Engineer: The target is an OsmC family protein from Nitrospirota: MTTSATETQKESMTISWTAGVQLAVEVRGHRLIVDQPKEEGGDDQGITPVEMFIASLGACIGYFAVRFCRRHKLPTEGLAVHTTWDDAEQPHRVGTIRARVDLPKGFPAAMKDRLQKVVEGCTIHNSLTHPPQIAVRLMEAG

The starting minibinder is: NLGDLADVYADQIRNMTAEEFEEWLAEFRADLAEEPEEEEERGASEEELEEYLEEIIELLEELFEILNQ

Here is the predicted structure of the unmutated complex.
């Protein structure tokens, strides 16, 4: 069984303008709104693109931590990921991201080092340290 | 350590027979052995996983013995 590269049926999403500076993200039947705060010219109806970027890393860390707990037959109640970030310049970008993971109550100390390695290997972390190729094409209205 | 594991696992294994515990432990080991490899640049991760598994398994075996004395 061989699938041609041109017939990949996965890994796509659509981001469409809706109102003001709002965009709707749609993927696999799920939808969310991206916006800006009012002081940045938006209507504050959703998180920003930068916040989505930070959230992707935080959620990825959380997902790997949840899977770790499930594989180890540990509870997951109380697990949370807290992120902060700072901008950098030249070019303007996210420069530093910090994540702290609240562990479920009673998480065994013997498992902390392994969990650390697991979350450091999460997909978004790896995609940031080994950045993907990016290609943008502008298509004329037809 | 054993005390940390007892806080989490004691209720799960306390009333098991030895056969039930061996099955539980085998499932535990299988689930952990299928933990995804994260990257090639983590070259020692299989060895580290094996050492980690053996340590955890030994502690769980010790806990079971204590709980069923």
């Amino acid at each position: 069984m061989t699938t041609s590269a041109t017939e990949t049926q996965k890994e796509s999403m659509t981001i469409s303008w809706t109102a003001g500076v709002q965009l709707a993200v749609e993927v696999r039947g799920h939808r969310l709104i991206v916006d800006q705060p009012k002081e940045e010219g938006g209507d504050d109806q959703g998180i920003t693109p930068v916040e989505m970027f930070i959230a992707s890393l935080g959620a990825c860390i959380g997902y790997f931590a949840v899977r770790f707990c499930r594989r180890h037959k540990l509870p997951t109640e109380g697990l949370a990921v807290h992120t902060t970030w700072d901008d950098a310049e030249q070019p303007h970008r996210v420069g530093t991201i910090r994540a702290r993971v609240d562990l479920p109550k009673g998480f065994p100390a013997a498992m902390k080092d392994r969990l650390q390695k697991v979350v450091e290997g999460c997909t978004i972390h790896n995609s940031l340290t080994h950045p993907p190729q990016i290609a943008v094409r502008l298509m004329e209205a037809g | 350590n054993l005390g940390d594991l007892a806080d989490v696992y004691a209720d799960q294994i306390r009333n098991m027979t030895a056969e039930e515990f061996e099955e539980w432990l085998a499932e535990f080991r299988a689930d952990l052995a299928e933990e995804p490899e994260e990257e090639e640049e983590r070259g020692a991760s299989e060895e580290e996983l094996e050492e980690y598994l053996e340590e955890i398994i030994e502690l769980l075996e010790e806990l079971f013995e204590i709980l069923n004395q």

Analyst: The structures and all changes in binding come from a model's predictions, with nothing measured.

Engineer: What happens with Asp11 to Pro, in the binder's first helix?

Analyst: Computed binding stays about level. Asp11 has no lasting contact with the target, so there is little to lose directly. Proline tends to disrupt helices, though, and this candidate cannot be placed on the target with confidence. The starting design remains the current lead.

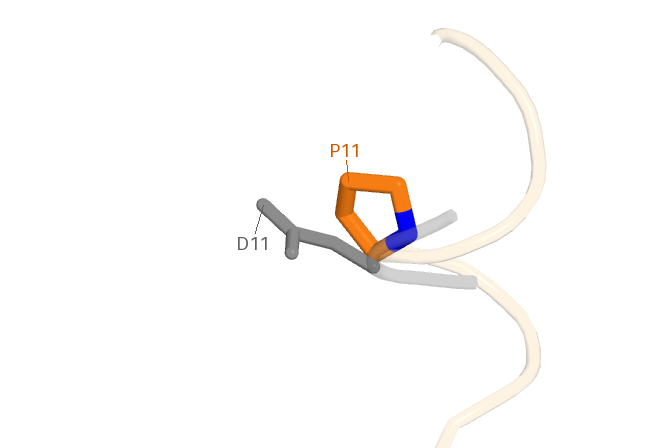
Asp11 to Pro, with no target residue near enough to draw; close-ups show the old side chain in gray, the new in orange and target residues in blue. These views use one predicted model apiece and draw its polar contacts as dashes; only those that persist from model to model count as bonds in the text.

Engineer: And Leu32 to Phe, in the second helix?

Analyst: Computed binding goes down. Leu32 rests against the target's Arg71 and His72. A rigid ring may be too bulky there, but the candidate's position is too uncertain to show that. Leucine stays.

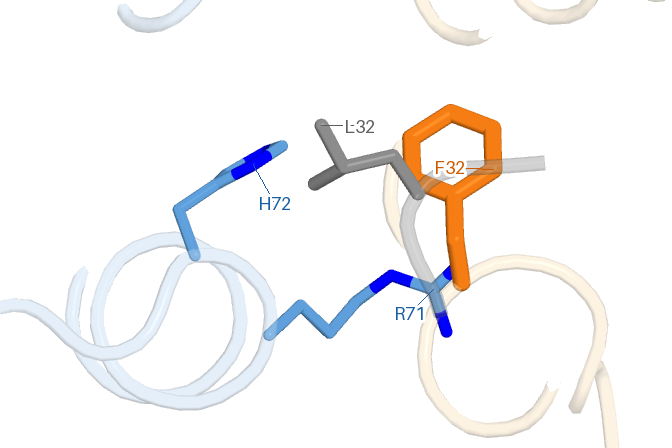
Leu32 to Phe, beside the target's Arg71 and His72.

Engineer: What about Glu48 to Leu, in the third helix?

Analyst: That sends computed binding down, so it is dropped. Glu48 forms a salt bridge with the target's Lys117, which uncharged leucine cannot do. The lost charge pair is a plausible cause, although no reliable arrangement emerges for this complex.

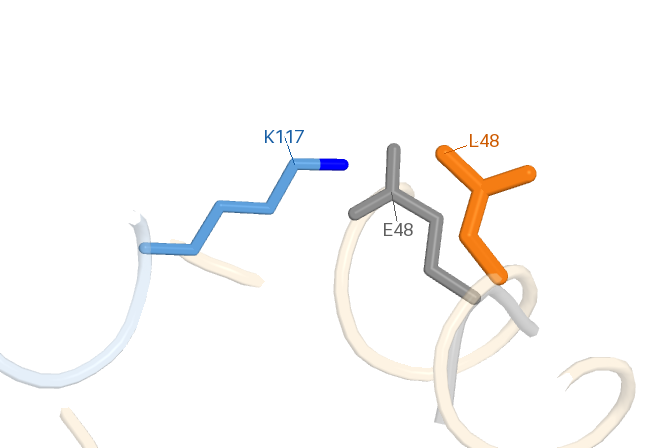
Glu48 to Leu, overlaid on the earlier design's pose, with the target's Lys117.

Engineer: How does Pro36 to Asn fare, in the second helix?

Analyst: Computed binding goes up, and this becomes the current lead. Pro36 only grazes the target's Arg67 and Arg71, and Asn36 makes no consistent contact, so the benefit seems indirect. Removing a proline may let the helix settle differently. The binder's Glu38 gains salt bridges to both arginines, and its Arg42 reaches the target's Phe64. Meanwhile, the binder's Val8 and Leu49 ease away from the target's Gly106 and Arg114, respectively.

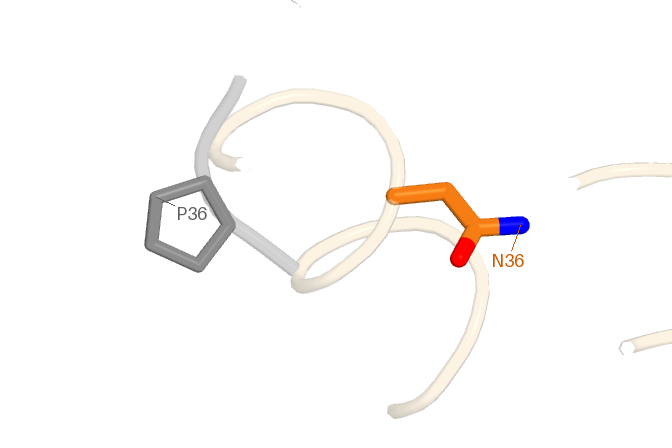
Pro36 to Asn, with the two binders overlaid and no target residue near enough to draw.

Engineer: What does Glu39 to Met do, a turn further along?

Analyst: Computed binding goes up sharply, making this the current lead. Glu39 lies against the target's Val118, whereas methionine covers Arg114 and Lys117 as well. A flexible, nonpolar side chain probably suits a surface made of valine and the hydrocarbon stems of those basic residues.

The binder's Glu35 also gains a hydrogen bond to the target's His72, a salt bridge to Arg114 and contact with Val118. The binder's Arg42 leaves the target's Phe64 but escapes the like charge of Arg67, and the binder's Val8 loses touch with the target's Leu74.

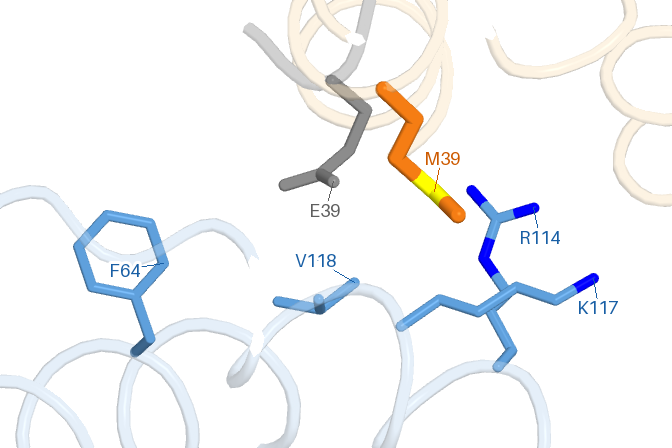
Glu39 to Met, among the target's Phe64, Arg114, Lys117 and Val118.

Engineer: On that background, what about Leu32 to Gln?

Analyst: Computed binding goes down steeply, and leucine is kept. Glutamine preserves the contact with the target's His72 and adds a hydrogen bond to the backbone of Arg71. However, the binder's Tyr9, Glu34 and Met39 lose their contacts with the target's Lys73, Arg71 and Val118, respectively. Given the phenylalanine result too, I infer that leucine's size and nonpolar character both help seat the helix.

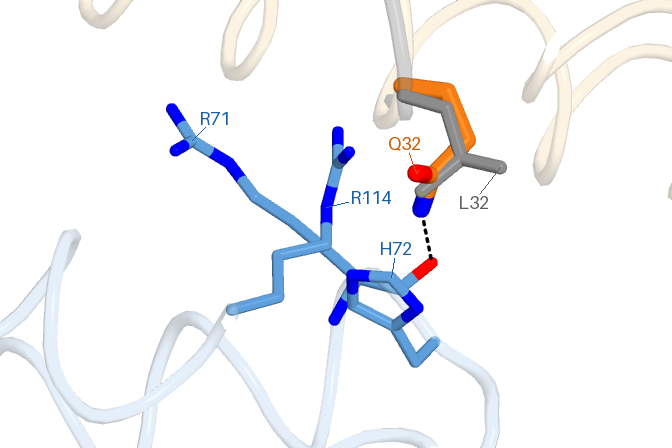
Leu32 to Gln, near the target's Arg71, His72 and Arg114.

Engineer: And Leu60 to Ile, in the third helix?

Analyst: There is no real change in computed binding. Neither of these similar side chains holds a contact with the target. The binder's Tyr9 slips off the target's Lys73 at no apparent cost, and the current lead stands.

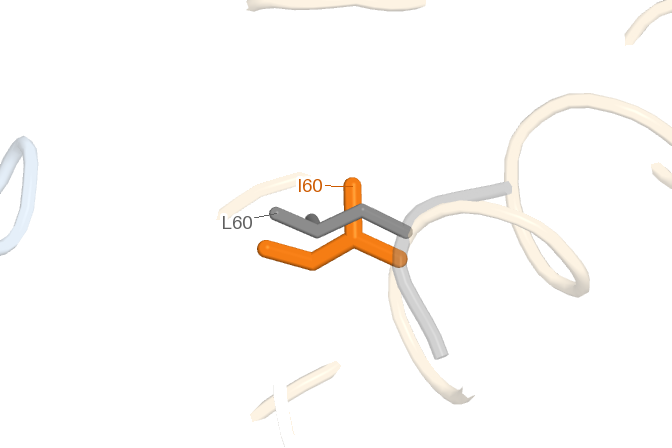
Leu60 to Ile, with no target residue close enough to appear.

Engineer: What comes of Leu5 to Met together with Asp31 to Lys?

Analyst: The pair brings computed binding far down, and neither is kept. Leu5, in the first helix, sits against the target's Pro108, while Asp31, in the second, lies along the target's Arg71. Lysine would put a positive charge beside that arginine, which may repel it. But the candidate has no dependable placement, and the two effects cannot be separated.

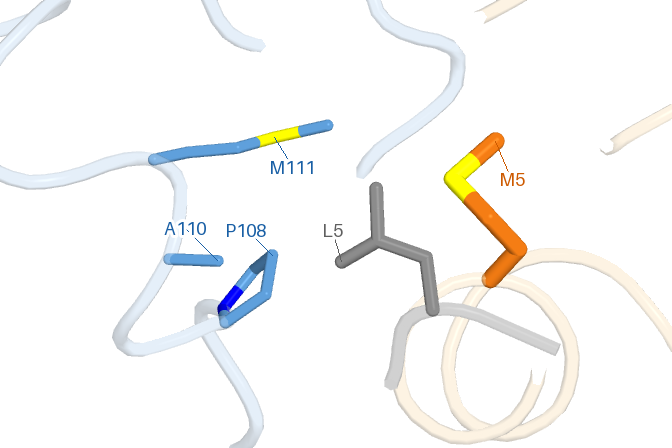
Leu5 to Met, overlaid on the earlier design's pose, with the target's Pro108, Ala110 and Met111.

Engineer: How about Arg42 to Tyr with Tyr52 to Phe?

Analyst: Computed binding goes down, so both are set aside. At position 42, in the second helix, tyrosine touches the target's Gly121 just as arginine does. In the third helix, Phe52 still lies against the target's His72 and Arg114, but lacks the hydroxyl through which Tyr52 hydrogen-bonds to His72. That missing bond is a reasonable suspect, though this candidate alone cannot single it out.

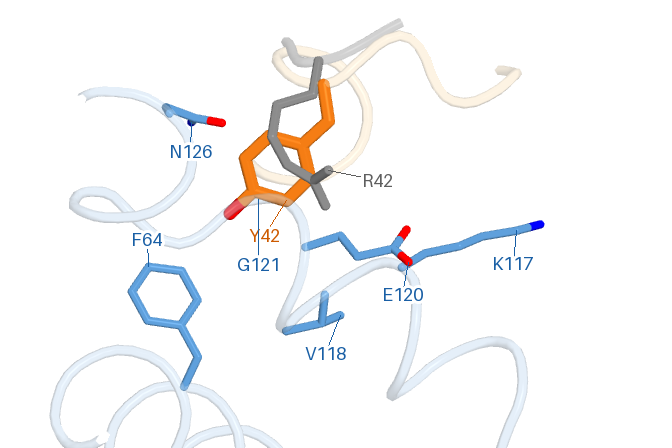
Arg42 to Tyr, with target residues including Phe64, Val118, Gly121 and Asn126.

Engineer: What is the effect of Trp24 to Glu, early in the second helix?

Analyst: A large one: computed binding goes down, and tryptophan stays. Its broad ring lies against the target's Lys73, which glutamate hardly reaches despite its opposite charge. The binder's Tyr9 and Glu27 also lose their hold on that lysine, and its Glu34 leaves the target's Arg71. New contacts from the binder's Asp4 and Glu35, to the target's Pro108 and His72 respectively, do not compensate. The ring may help organize the side chains around the lysine.

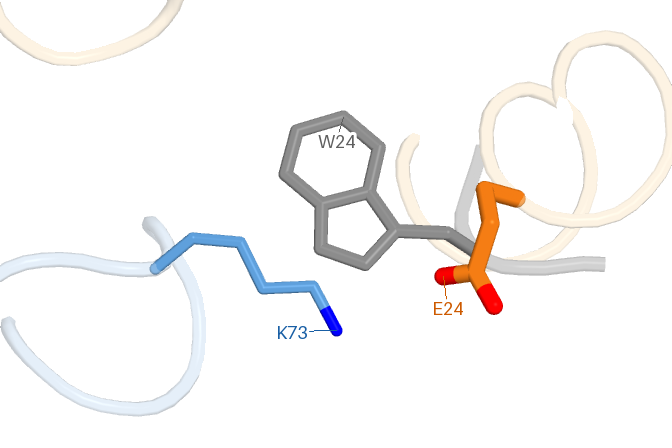
Trp24 to Glu, beside the target's Lys73.

Engineer: And Arg42 to Phe by itself?

Analyst: Computed binding holds roughly steady, and the current lead is unchanged. Phenylalanine meets the target's Gly121 as arginine does, so the positive charge seems dispensable and a ring tolerable. That adds some suspicion to Tyr52 to Phe in the earlier pair, although tyrosine at 42 need not behave like phenylalanine.

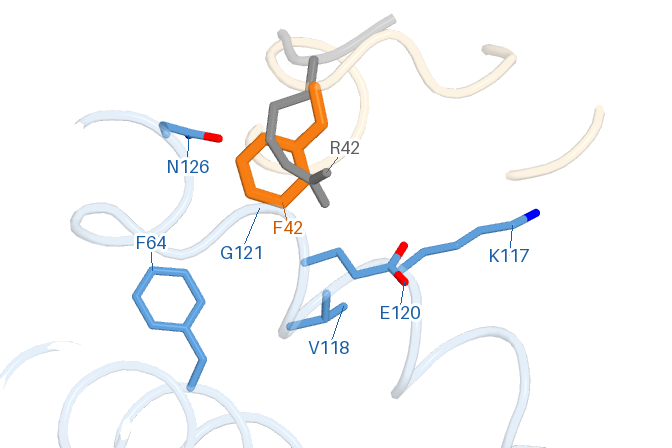
Arg42 to Phe, with target residues including Phe64, Val118, Gly121 and Asn126.

Engineer: What about Phe28 to Tyr, in the second helix?

Analyst: Computed binding is essentially unchanged, so it is not adopted. Either ring nestles against the target's His72 and Lys73, and tyrosine adds a hydrogen bond to the His72 backbone. That bond may only repay the cost of taking the hydroxyl out of water.

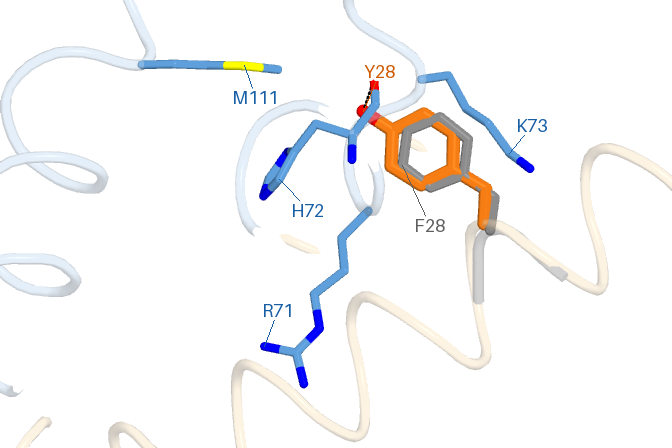
Phe28 to Tyr, among the target's Arg71, His72, Lys73 and Met111.

Engineer: How do Glu35 to Asp and Ile56 to Val do together?

Analyst: Computed binding goes down heavily, and neither carries forward. Glu35, in the second helix, lies against the target's Phe68, Arg71 and Val118, hydrogen-bonds to His72 and forms a salt bridge with Arg114. Aspartate, a carbon shorter, engages only Arg71, by contact and a salt bridge. In the third helix, Ile56 brushes the target's Met111 and valine falls short. The lost reach at 35 looks the likelier cause, but the pair cannot establish that.

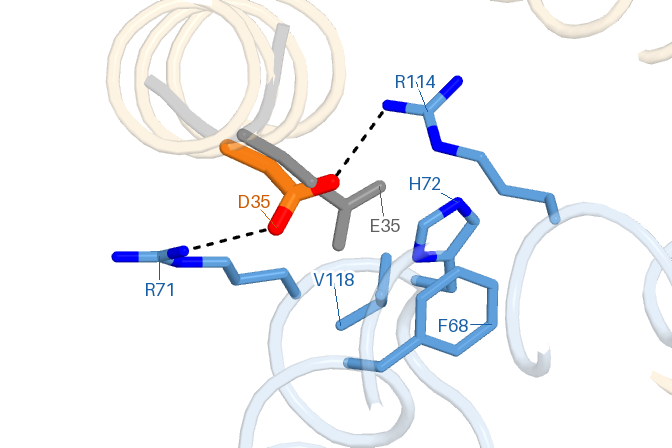
Glu35 to Asp, with the target's Phe68, Arg71, His72, Arg114 and Val118.

Engineer: And Glu27 to Leu, also in the second helix?

Analyst: With that substitution, computed binding goes down. Glu27 forms a salt bridge with the target's Lys73, while leucine finds no lasting partner. The negative charge appears useful here, and glutamate is retained.

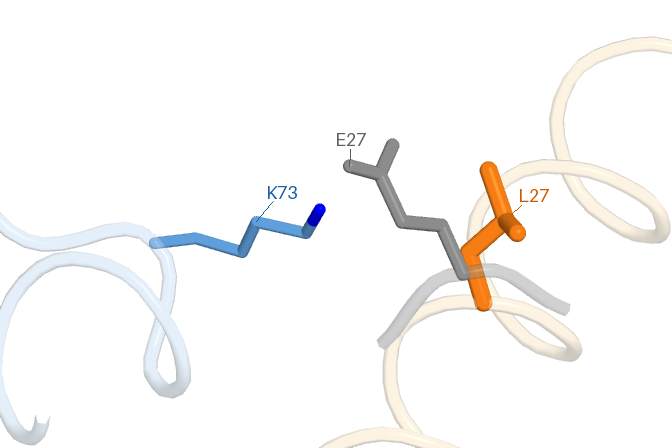
Glu27 to Leu, near the target's Lys73.

Engineer: What happens with Arg42 to Gln plus Leu49 to Thr?

Analyst: Computed binding goes up, and the pair enters the current lead. Gln42 keeps the contact with the target's Gly121 and adds a hydrogen bond to Asn126, a natural partner for its amide. In the third helix, Thr49 only skims the target's Arg114, as leucine does. The new bond could explain the gain, but neither substitution appears alone, so the credit stays with the pair.

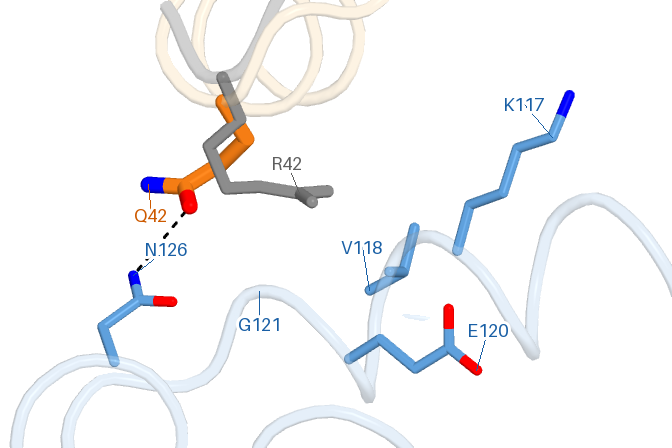
Arg42 to Gln, with target residues including Val118, Gly121 and Asn126.

Engineer: What about Phe28 to Leu?

Analyst: Computed binding hardly moves, and phenylalanine stays. Leucine gives up the contact with the target's His72 but still leans on Lys73. Since tyrosine is also tolerated, this position seems content with various bulky side chains, aromatic or not.

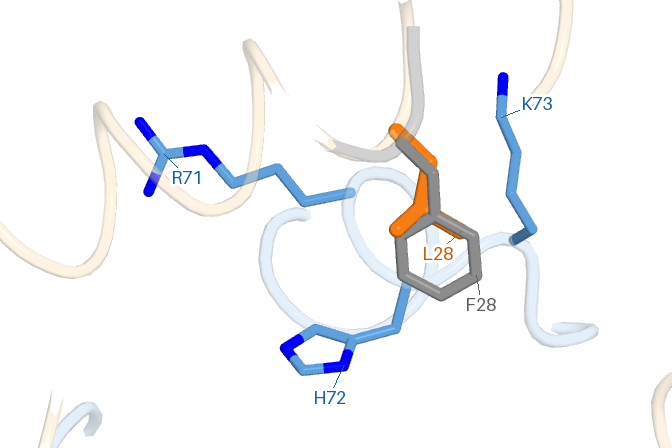
Phe28 to Leu, beside the target's Arg71, His72 and Lys73.

Engineer: And Glu35 to Ile?

Analyst: Down goes computed binding, by a wide margin, so glutamate remains. Isoleucine can provide neither the hydrogen bond to the target's His72 nor the salt bridge to Arg114, and the model no longer settles on a trustworthy complex. Together with the aspartate candidate, this suggests that the site needs both glutamate's charge and its length.

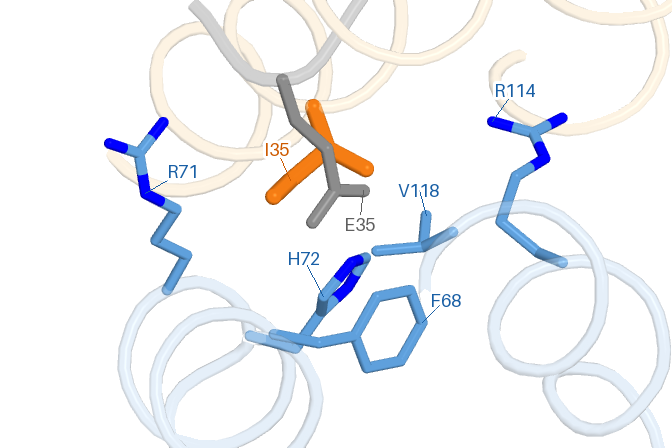
Glu35 to Ile, with the target's Phe68, Arg71, His72, Arg114 and Val118.

Engineer: How does Trp24 to Tyr fare with Tyr52 to Trp?

Analyst: Computed binding goes down, and both are left out. Tyr24 maintains contact with the target's Lys73 through a smaller ring. Trp52 still touches the target's His72 and Arg114 and adds Met111, but loses the hydrogen bond to His72. The binder's Glu34 also leaves the target's Arg71. Both replacements for Tyr52 forfeit that bond, which hints that it matters, though each comes with another substitution.

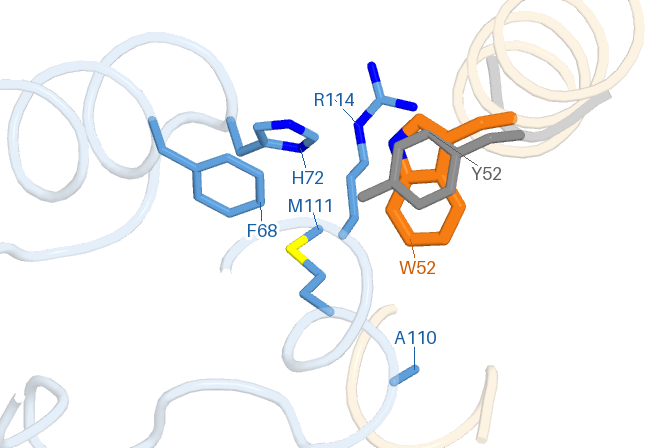
Tyr52 to Trp, with the target's Phe68, His72, Ala110, Met111 and Arg114.

Engineer: Which design comes out best overall?

Analyst: The one combining Pro36 to Asn, Glu39 to Met, Arg42 to Gln and Leu49 to Thr. Its computed binding is far above the starting design's, and its interface is predicted with confidence.

Its sequence is: NLGDLADVYADQIRNMTAEEFEEWLAEFRADLAEENEEMEEQGASEEETEEYLEEIIELLEELFEILNQ

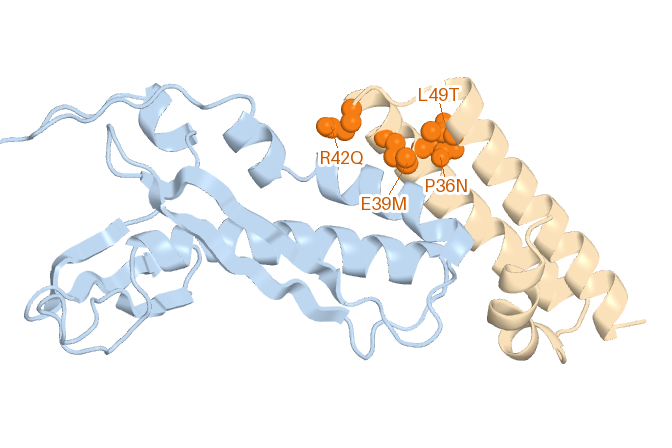
The whole final complex, with the target in pale blue, the binder in pale orange and side chains that differ from the start as orange spheres.

Engineer: So what does this target want from a binder?

Analyst: The predictions favor acidic side chains that reach its basic residues, alongside well-fitted nonpolar ones. The binder's second helix carries most of the interface. Glu35 is central, linking the target's His72 and Arg114, and Met39 covers the neighboring patch around the target's Val118. The binder's Leu32 fits against the target's His72, while its Trp24 and Glu27 hold the target's Lys73. Its Glu34 pairs with the target's Arg71, and its Glu38 with both Arg67 and Arg71.

Position 36 does better with asparagine, which ends up hydrogen-bonded to the target's Arg114, than with proline. With less certainty, the predictions favor Gln42 and Tyr52 as hydrogen-bond partners for the target's Asn126 and His72, respectively. The first helix adds untested or less clear support around the target's Lys73 and Pro108, and position 28 accepts several bulky side chains.

The predictions argue against leucine in place of the binder's glutamates at 27 or 48, an acid at 24, and an aromatic or polar residue at 32. They also caution against a shorter or nonpolar residue at 35 and, more tentatively, a positive charge at 31. An added hydrogen bond is no guarantee of better computed binding, especially if the surrounding contacts loosen.